The site on YukD, a protein of the WXG100 secretion system (Wss) from Lachnospiraceae, posed a mixed chemical problem: an antibody Fv had to cover greasy side chains on a helix and neighbouring strands while accommodating backbone polar groups and charged residues. All structures and binding effects here were computed, not measured.

The target: MDNKLIIRFRNVKLNQEYDIEVPADLTANELIYGLKNSFKLDINMDDPKECFLRAENPIALIRGEADLTSLGLRDGSVIFYEK

The starting Fv, numbered sequentially along each chain: VH: QVQLVQSGAEVKKPGSSVKVSCKASGGSGKNYIIGWVRQAPGQGLEWVGSVHVLVFIVNYARKFQGRVTITADKSSNIAYMELTSLRFEDTAVYYCAREDLDDDDDDDDDDDEGNVVWGQGTTVTVSS VL: QSALTQPPSASGSPGQSVTISCTGTYNISGEEIEFSWYQQHAGKVPKLMIFEDSKRTSGVPDRFSGSKSGNTASLTVSGLQAEDEADYYCSSSGSTLTNVVFGGGTKLTVL

Modelled complex:
Amino acid sequence: MDNKLIIRFRNVKLNQEYDIEVPADLTANELIYGLKNSFKLDINMDDPKECFLRAENPIALIRGEADLTSLGLRDGSVIFYEK
Amino acid sequence: QVQLVQSGAEVKKPGSSVKVSCKASGGSGKNYIIGWVRQAPGQGLEWVGSVHVLVFIVNYARKFQGRVTITADKSSNIAYMELTSLRFEDTAVYYCAREDLDDDDDDDDDDDEGNVVWGQGTTVTVSS
Amino acid sequence: QSALTQPPSASGSPGQSVTISCTGTYNISGEEIEFSWYQQHAGKVPKLMIFEDSKRTSGVPDRFSGSKSGNTASLTVSGLQAEDEADYYCSSSGSTLTNVVFGGGTKLTVL
């Protein structure tokens, strides 16, 4: 039983955008970690002031241990890395 | 030290599906990317897609979207690539490759060694 | 999506230097795209030789060097040896294995 979301990841500085498939039950911290490693992002996971990402559709802050669906993410949500 | 062992060769008819497995052994890490690359006879390398095994983030090449499914089983260290609606042009050797992401000396951006390990390849032949 | 263009062949005599080029068409929005180089001997699996434009994979001799200028990556093999005869593929991506584009390959012949 695979609950997956198709979301868009955008690296704003590099003007790059990717459609990615993610488990719907992933936590925000797991998503940030996976994006950091998959796209070589400069995020200090141990610093709460850095360990977040911005989302749209809905407008949301991706951080902490809530899962993606609890944060309102759905197919077509966009996650931004802004530097 | 890390070794990737792939499932055996397959002969398939057009319109069918194939599922290739890739088992990692000898490594201790759980944080790695498995990439899938194919090579048709006498042709070059072509990326199919990748999965980040720890968190199951998957990215597919545009050419294969809709026909390929890449999965991983964290507990067994096996990744899978399934290609459906096979065509004669899908005849190729399918490789998995592994890039480890964790490293004892990692303080974000020191140095990457580029350590990528390849499986032995799985020949898929699509023939009527 | 971008395409990477390599010459289909290159050749050199033992001891000489050979440079293989790899040119991207248009996929870089003025941003940095990292290039990698793979070596593949006949009947063997590919081997990553160079990553992040110029870093050698552990165990790769320093006679293999990579460089980049604009949208063109170059692999130079100096002190050419018979075992360097192989196919060479460049690739570009945001990481080594994520969203990878490969060039068409260059067959290097040692004369």

Each mutant was built on and compared with the reference, the best design so far.

The first mutant combined light-chain Glu34 to Asp and Gly94 to Pro. Glu34 had formed a salt bridge with target Lys40, and Gly94 had grazed target Phe39 and Lys40. The mutant was predicted to engage the target about as strongly as the reference. Pro94 packed against target Tyr18 and Phe39, perhaps offsetting the lost salt bridge and a lost hydrogen bond from heavy-chain Asn59 to the target Asp19 backbone.

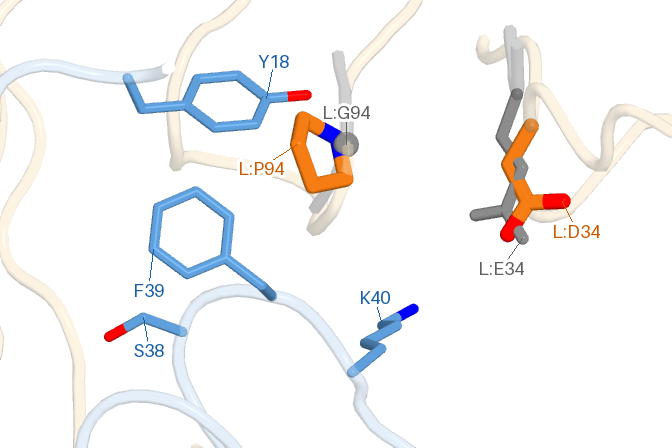
Light-chain Gly94 to Pro and Glu34 to Asp near target Tyr18, Phe39 and Lys40, with old side chains gray, new ones orange and the target blue. Only one of the repeated predictions is pictured each time, with dashes for its possible hydrogen bonds; the text counts only contacts that most of the models share.

Heavy-chain Asp108 to Arg and Asp112 to Ser changed CDR-H3 residues with no steady target contact. Predicted binding stayed about the same. Neither replacement found the target, probably explaining why charge mattered little there.

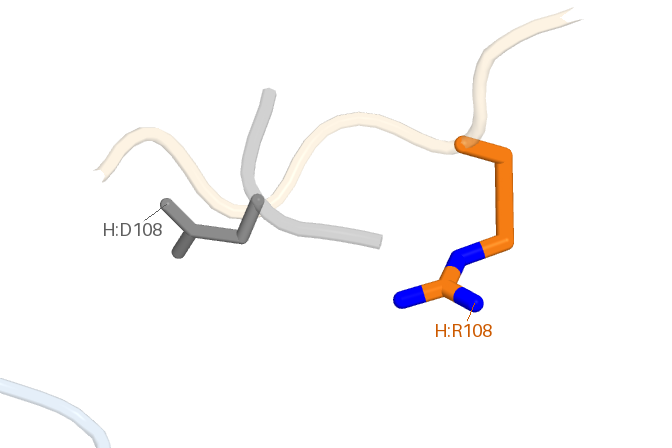
Heavy-chain Asp108 to Arg, with the old binder laid onto the new pose and no target residue close enough to draw.

Heavy-chain Ile57 to Ser came with light-chain Thr98 to Val. Ile57, in CDR-H2, had packed against target Ile20, Val22 and Gly34, and Thr98 against target Phe39. Computed affinity declined steeply. No reliable pose emerged; a small polar serine would plausibly leave that hydrophobic patch unfilled.

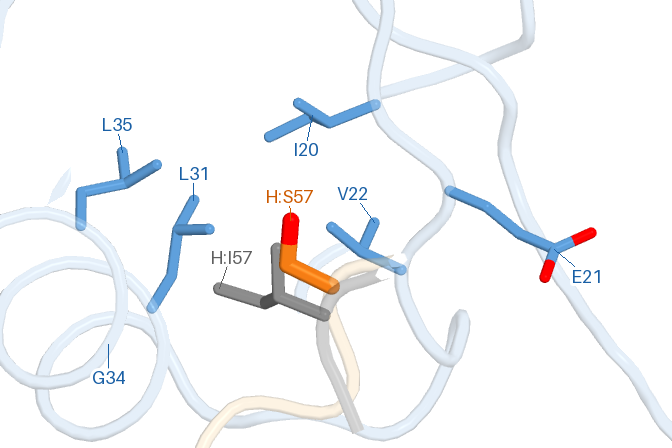
Heavy-chain Ile57 to Ser, laid onto the earlier pose, near target Ile20, Val22 and Gly34.

Light-chain Glu34 to Phe and Gly94 to Ala replaced the salt bridge partner of target Lys40 and the glycine beside target Phe39. Modelled binding was much as before. Phe34 packed along Lys40, Ala94 met Phe39, and heavy-chain Asp105 paired with target Lys36. Together these may have compensated for the bridge.

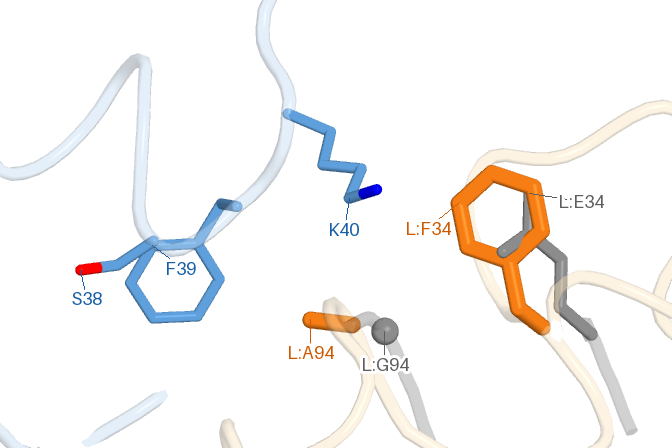
Light-chain Gly94 to Ala and Glu34 to Phe near target Ser38, Phe39 and Lys40.

Light-chain Glu31 to Trp and Ser95 to Asp altered a residue without steady contacts and one that brushed target Ser38 and Lys40. The model put affinity far lower. Trp31 reached target Leu14 and Asp95 formed a salt bridge with Lys40, while heavy-chain Asn59 lost its backbone hydrogen bond. These contacts did not explain so large a drop.

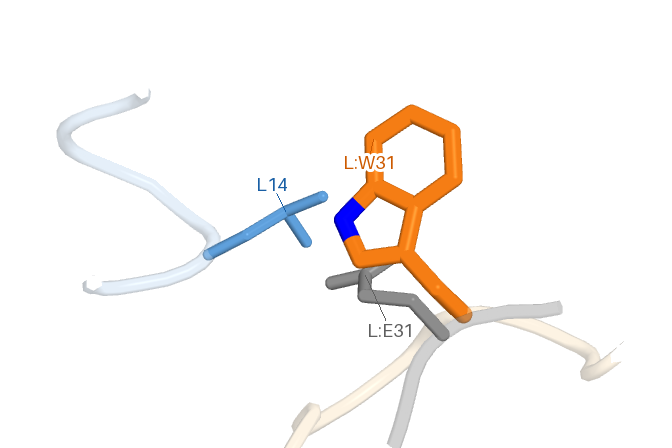
Light-chain Glu31 to Trp near target Leu14, with the old binder laid onto the new pose.

Heavy-chain Ile57 to Tyr, at the target's Ile20 and Val22 patch, was paired with light-chain Glu31 to Ala, which had no steady partner. The prediction was greatly weakened binding. Again the complex could not be placed confidently. Tyrosine was probably too large where serine had been too small, although neither was tested alone.

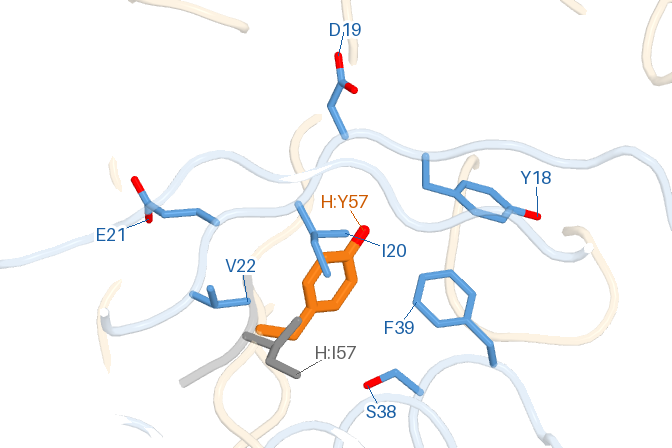
Heavy-chain Ile57 to Tyr, laid onto the earlier pose, near target Ile20, Val22 and Phe39.

Heavy-chain Ile33 to Thr accompanied heavy-chain Val58 to Tyr. Ile33 had skimmed target Ser38, and Val58 had shared a backbone hydrogen bond with target Glu21. The mutant was predicted to engage far less strongly. Tyr58 kept that bond and lay against target Lys4 and Glu21, but Thr33 had no steady contact and heavy-chain Phe56 left target Pro23. The added bulk may have disturbed CDR-H2.

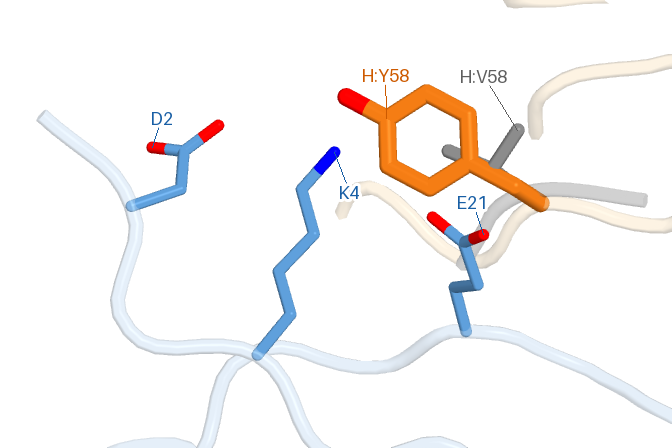
Heavy-chain Val58 to Tyr near target Asp2, Lys4 and Glu21.

Heavy-chain Asn31 to Pro was combined with light-chain Thr98 to Val. Asn31 had packed against and hydrogen-bonded to target Tyr33, while Thr98 rested on target Phe39. Predicted binding was stronger, and this mutant became the reference. Pro31 hardly reached Tyr33, Val98 stayed on Phe39, and heavy-chain His52 gained a hydrogen bond to target Asn37. Proline may have stiffened CDR-H1, or valine better suited the aromatic ring. Val98's presence here also pointed to Ser57 as the earlier liability.

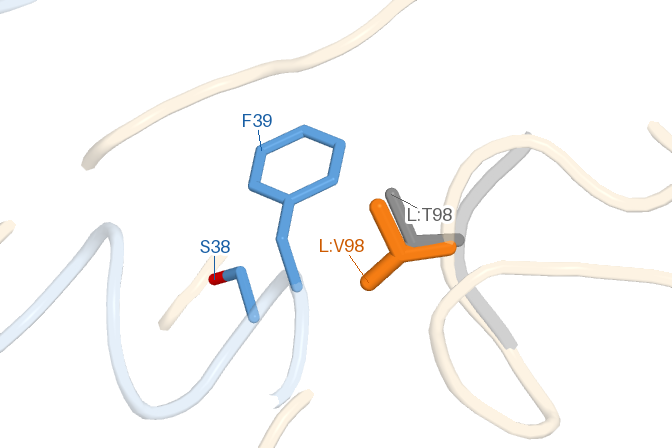
Light-chain Thr98 to Val near target Ser38 and Phe39.

Heavy-chain Leu54 to Tyr and light-chain Gly94 to Asp changed a leucine lying on target Tyr33 and a glycine grazing target Ser38, Phe39 and Lys40. Computed affinity declined. Tyr54 made no steady contact, while Asp94 hydrogen-bonded to target Tyr18 and packed against Phe39. Either uncovering Tyr33 or placing a carboxylate among aromatic rings could have been costly.

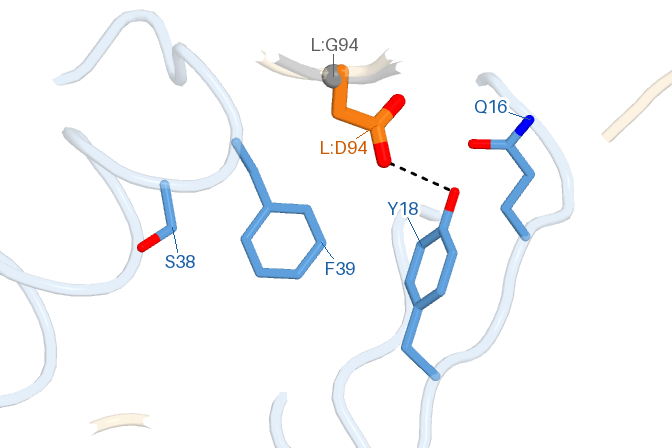
Light-chain Gly94 to Asp near target Tyr18, Ser38 and Phe39.

Heavy-chain Pro31 to Tyr and Asn59 to Ser replaced a faint contact with target Tyr33 and the hydrogen bond to the target Asp19 backbone. Modelled binding was much less avid. Tyr31 packed against Tyr33, but Ser59 lost the bond, and heavy-chain His52 and Val55 slipped off target Gly34 and Leu26. Since the first mutant had tolerated losing that bond, a broader shift of CDR-H2 seemed likelier.

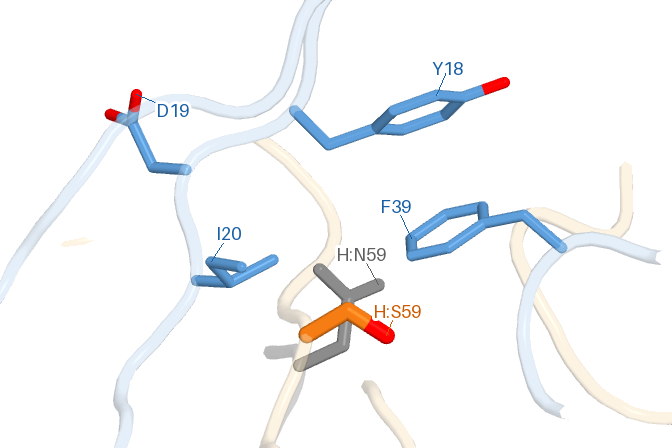
Heavy-chain Asn59 to Ser near target Asp19, Ile20 and Phe39.

Heavy-chain Val58 to Tyr, beside target Glu21, returned with light-chain Glu32 to Gln, whose glutamate had packed against target Leu14. The model suggested lower affinity. Gln32 largely withdrew from Leu14, and Tyr58 repeated its earlier contacts, with heavy-chain Phe56 again leaving target Pro23. The recurrence cast suspicion on the large ring at 58.

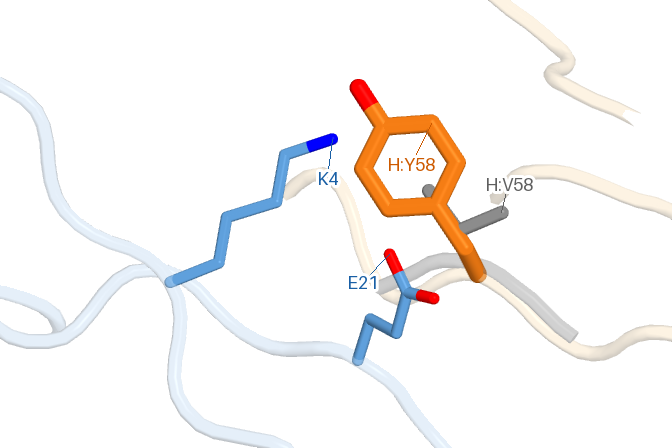
Heavy-chain Val58 to Tyr near target Lys4 and Glu21.

Heavy-chain Asp104 to Val and light-chain Val98 to His changed residues that had brushed target Lys36 and packed against target Phe39, respectively. The prediction was weakened binding. Val104 had no steady partner; His98 kept Phe39 and hydrogen-bonded to target Ser38, while heavy-chain His52 left target Gly34. Histidine may have crowded the helix, though losing the acid near Lys36 could also have mattered.

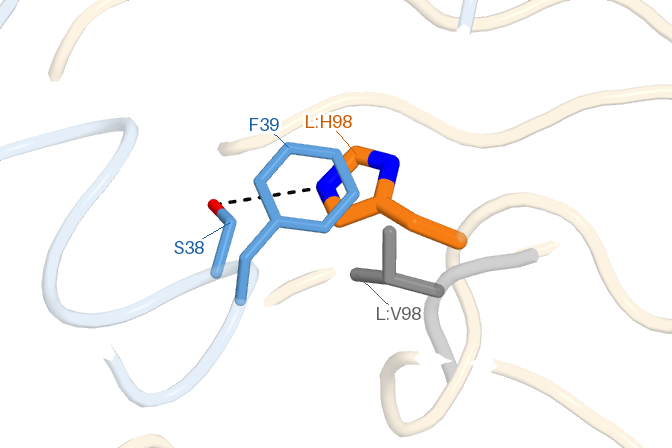
Light-chain Val98 to His near target Ser38 and Phe39.

Light-chain Ser95 to Arg and Asn99 to Leu altered CDR-L3, where the serine had grazed target Ser38 and Lys40 and the asparagine lay on target Tyr18. The mutant was predicted to engage less strongly. Arg95 hydrogen-bonded to the target Asn37 backbone and packed against Lys40, Leu99 covered Tyr18 and target Phe39, and heavy-chain His52 again left target Gly34. A positive charge beside Lys40 may have outweighed the gains.

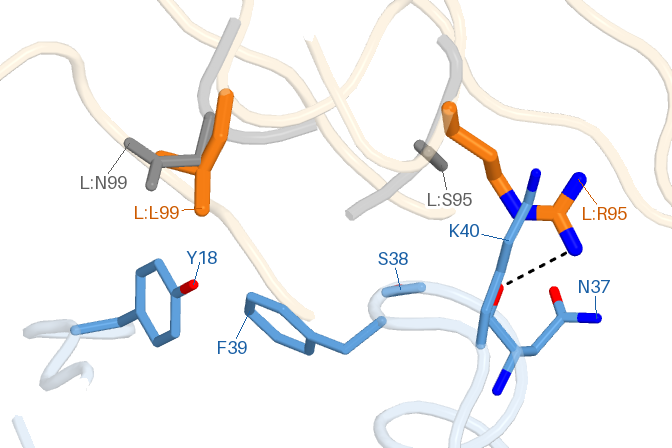
Light-chain Ser95 to Arg and Asn99 to Leu near target Tyr18, Asn37, Phe39 and Lys40.

Heavy-chain Leu54 to Lys came with light-chain Gly94 to Pro. The leucine had rested on target Tyr33, and the glycine had skimmed target Ser38 through Lys40. Predicted binding was stronger, making this the new reference. Lys54 stayed on Tyr33, joined by heavy-chain Val55, and Pro94 packed against target Tyr18 and Phe39. Lysine's long, charged side chain can suit an aromatic face, and proline probably filled spare space, but their contributions were not separated.

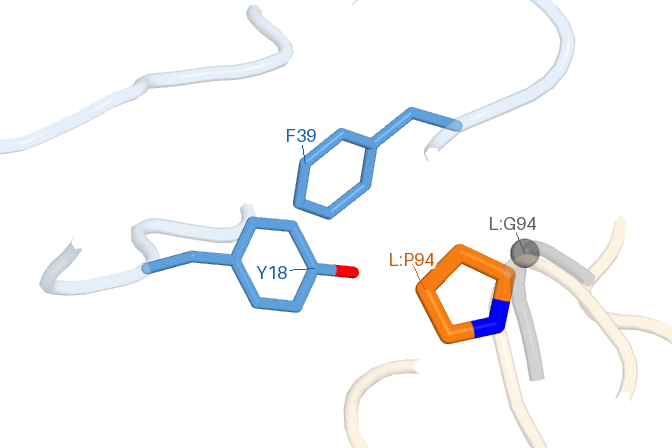
Light-chain Gly94 to Pro near target Tyr18 and Phe39.

Heavy-chain Phe56 to Gly and Val58 to Thr changed the ring on target Pro23 and the backbone partner of target Glu21. Computed affinity held roughly steady. Gly56 made only glancing contacts, while Thr58 kept the backbone bond and added one to target Lys4. Losing Pro23 packing was therefore probably not the whole problem with Tyr58.

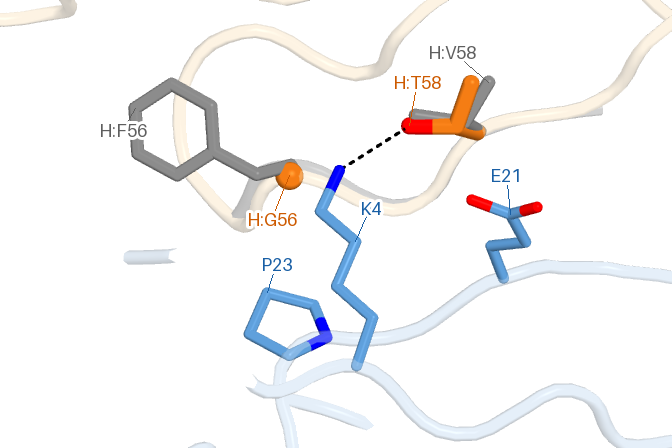
Heavy-chain Val58 to Thr and Phe56 to Gly near target Lys4, Glu21 and Pro23.

Heavy-chain Val58 to Thr, beside target Glu21, was next paired with light-chain Ser95 to Asn, whose serine now packed against target Lys40. Modelled binding was about as avid as before. Thr58 retained its backbone bond and Asn95 hydrogen-bonded to the backbone of target Asn37 and Ser38, although heavy-chain Tyr60 left Glu21. Modest, uncharged side chains apparently fitted both positions.

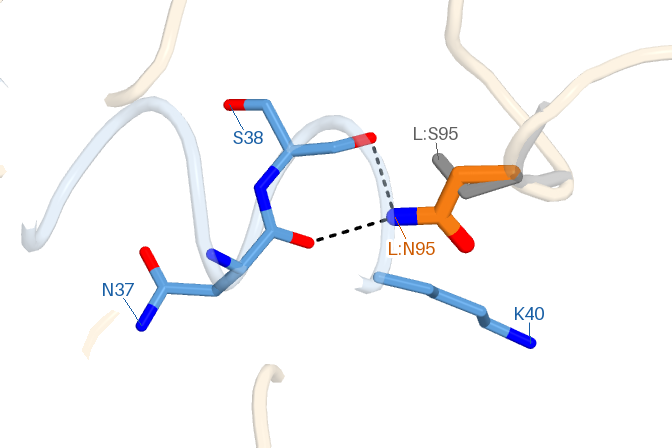
Light-chain Ser95 to Asn near target Asn37, Ser38 and Lys40.

Light-chain Glu32 to Tyr and Pro94 to Phe replaced a marginal contact with target Leu14 and the packing against target Tyr18 and Phe39. The model left affinity about where it was. Tyr32 settled on Leu14 and Phe94 covered both rings, but light-chain Val98 lost Phe39, suggesting that contacts had simply been traded.

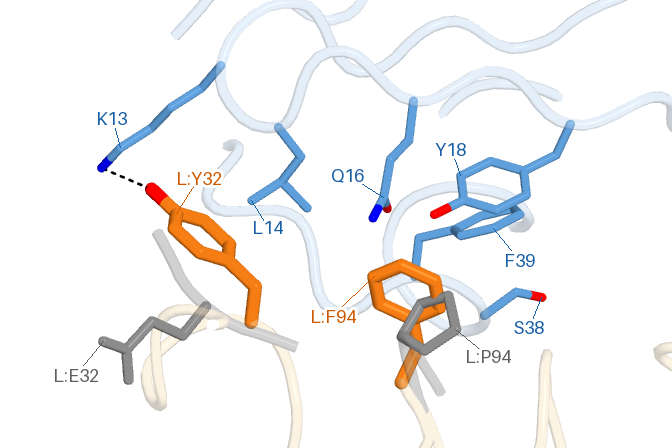
Light-chain Pro94 to Phe and Glu32 to Tyr near target Leu14, Tyr18 and Phe39.

Heavy-chain Ile57 to Leu accompanied light-chain Tyr26 to Leu. The isoleucine had packed against target Ile20, Val22, Gly34 and Leu35; the tyrosine had no steady contact. Predicted binding was essentially unchanged. Leu57 kept the same neighbours, presumably because it matched isoleucine in size and hydrophobicity, and Leu26 remained unengaged. Light-chain Glu32 gained a salt bridge with target Lys13.

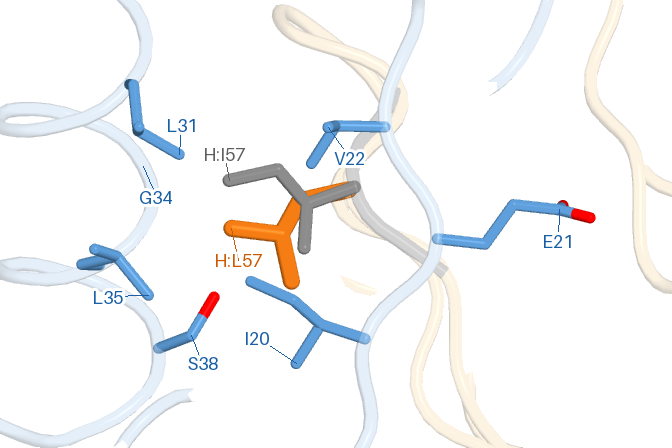
Heavy-chain Ile57 to Leu near target Ile20, Val22, Gly34 and Leu35.

The best design carried heavy-chain Asn31 to Pro and Leu54 to Lys, with light-chain Gly94 to Pro and Thr98 to Val. It was predicted to bind far better than the start, with a confidently modelled interface.

Its sequence: VH: QVQLVQSGAEVKKPGSSVKVSCKASGGSGKPYIIGWVRQAPGQGLEWVGSVHVKVFIVNYARKFQGRVTITADKSSNIAYMELTSLRFEDTAVYYCAREDLDDDDDDDDDDDEGNVVWGQGTTVTVSS VL: QSALTQPPSASGSPGQSVTISCTGTYNISGEEIEFSWYQQHAGKVPKLMIFEDSKRTSGVPDRFSGSKSGNTASLTVSGLQAEDEADYYCSSSPSTLVNVVFGGGTKLTVL

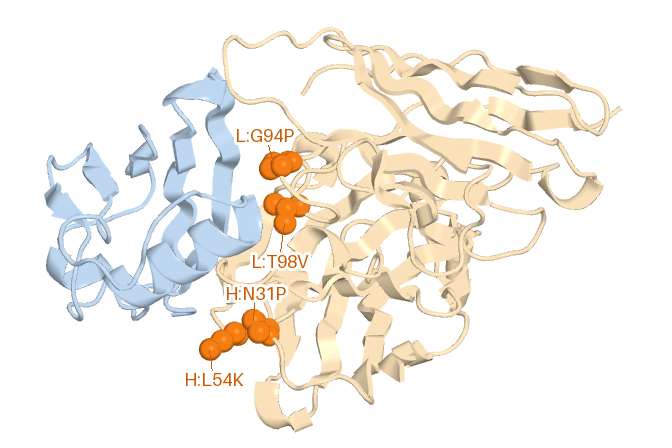
The final complex, with the target pale blue, the binder pale orange and side chains differing from the start as orange spheres.

The predictions favored a medium aliphatic side chain, Ile or Leu, at heavy-chain 57 against target Ile20, Val22, Gly34 and Leu35. Beside it, Val or Thr at heavy-chain 58 suited the backbone pairing with target Glu21. On the target helix, heavy-chain His52 met Gly34 and Asn37, while heavy-chain Lys54, Val55 and Asp103 surrounded Tyr33; the best design also kept proline at heavy-chain 31.

For target Tyr18 and Phe39, the predictions favored nonpolar residues at light-chain 94 and 98, Pro and Val in the best design. Target Lys40 paired with light-chain Glu34 and Glu52, though Glu34 appeared replaceable, and suited a small neutral neighbour at light-chain 95. With the caveat that mutations always came in pairs, the predictions argued against Ser or Tyr at heavy-chain 57, Tyr at heavy-chain 54 or 58, Asp at light-chain 94, His at light-chain 98 and either charge at light-chain 95.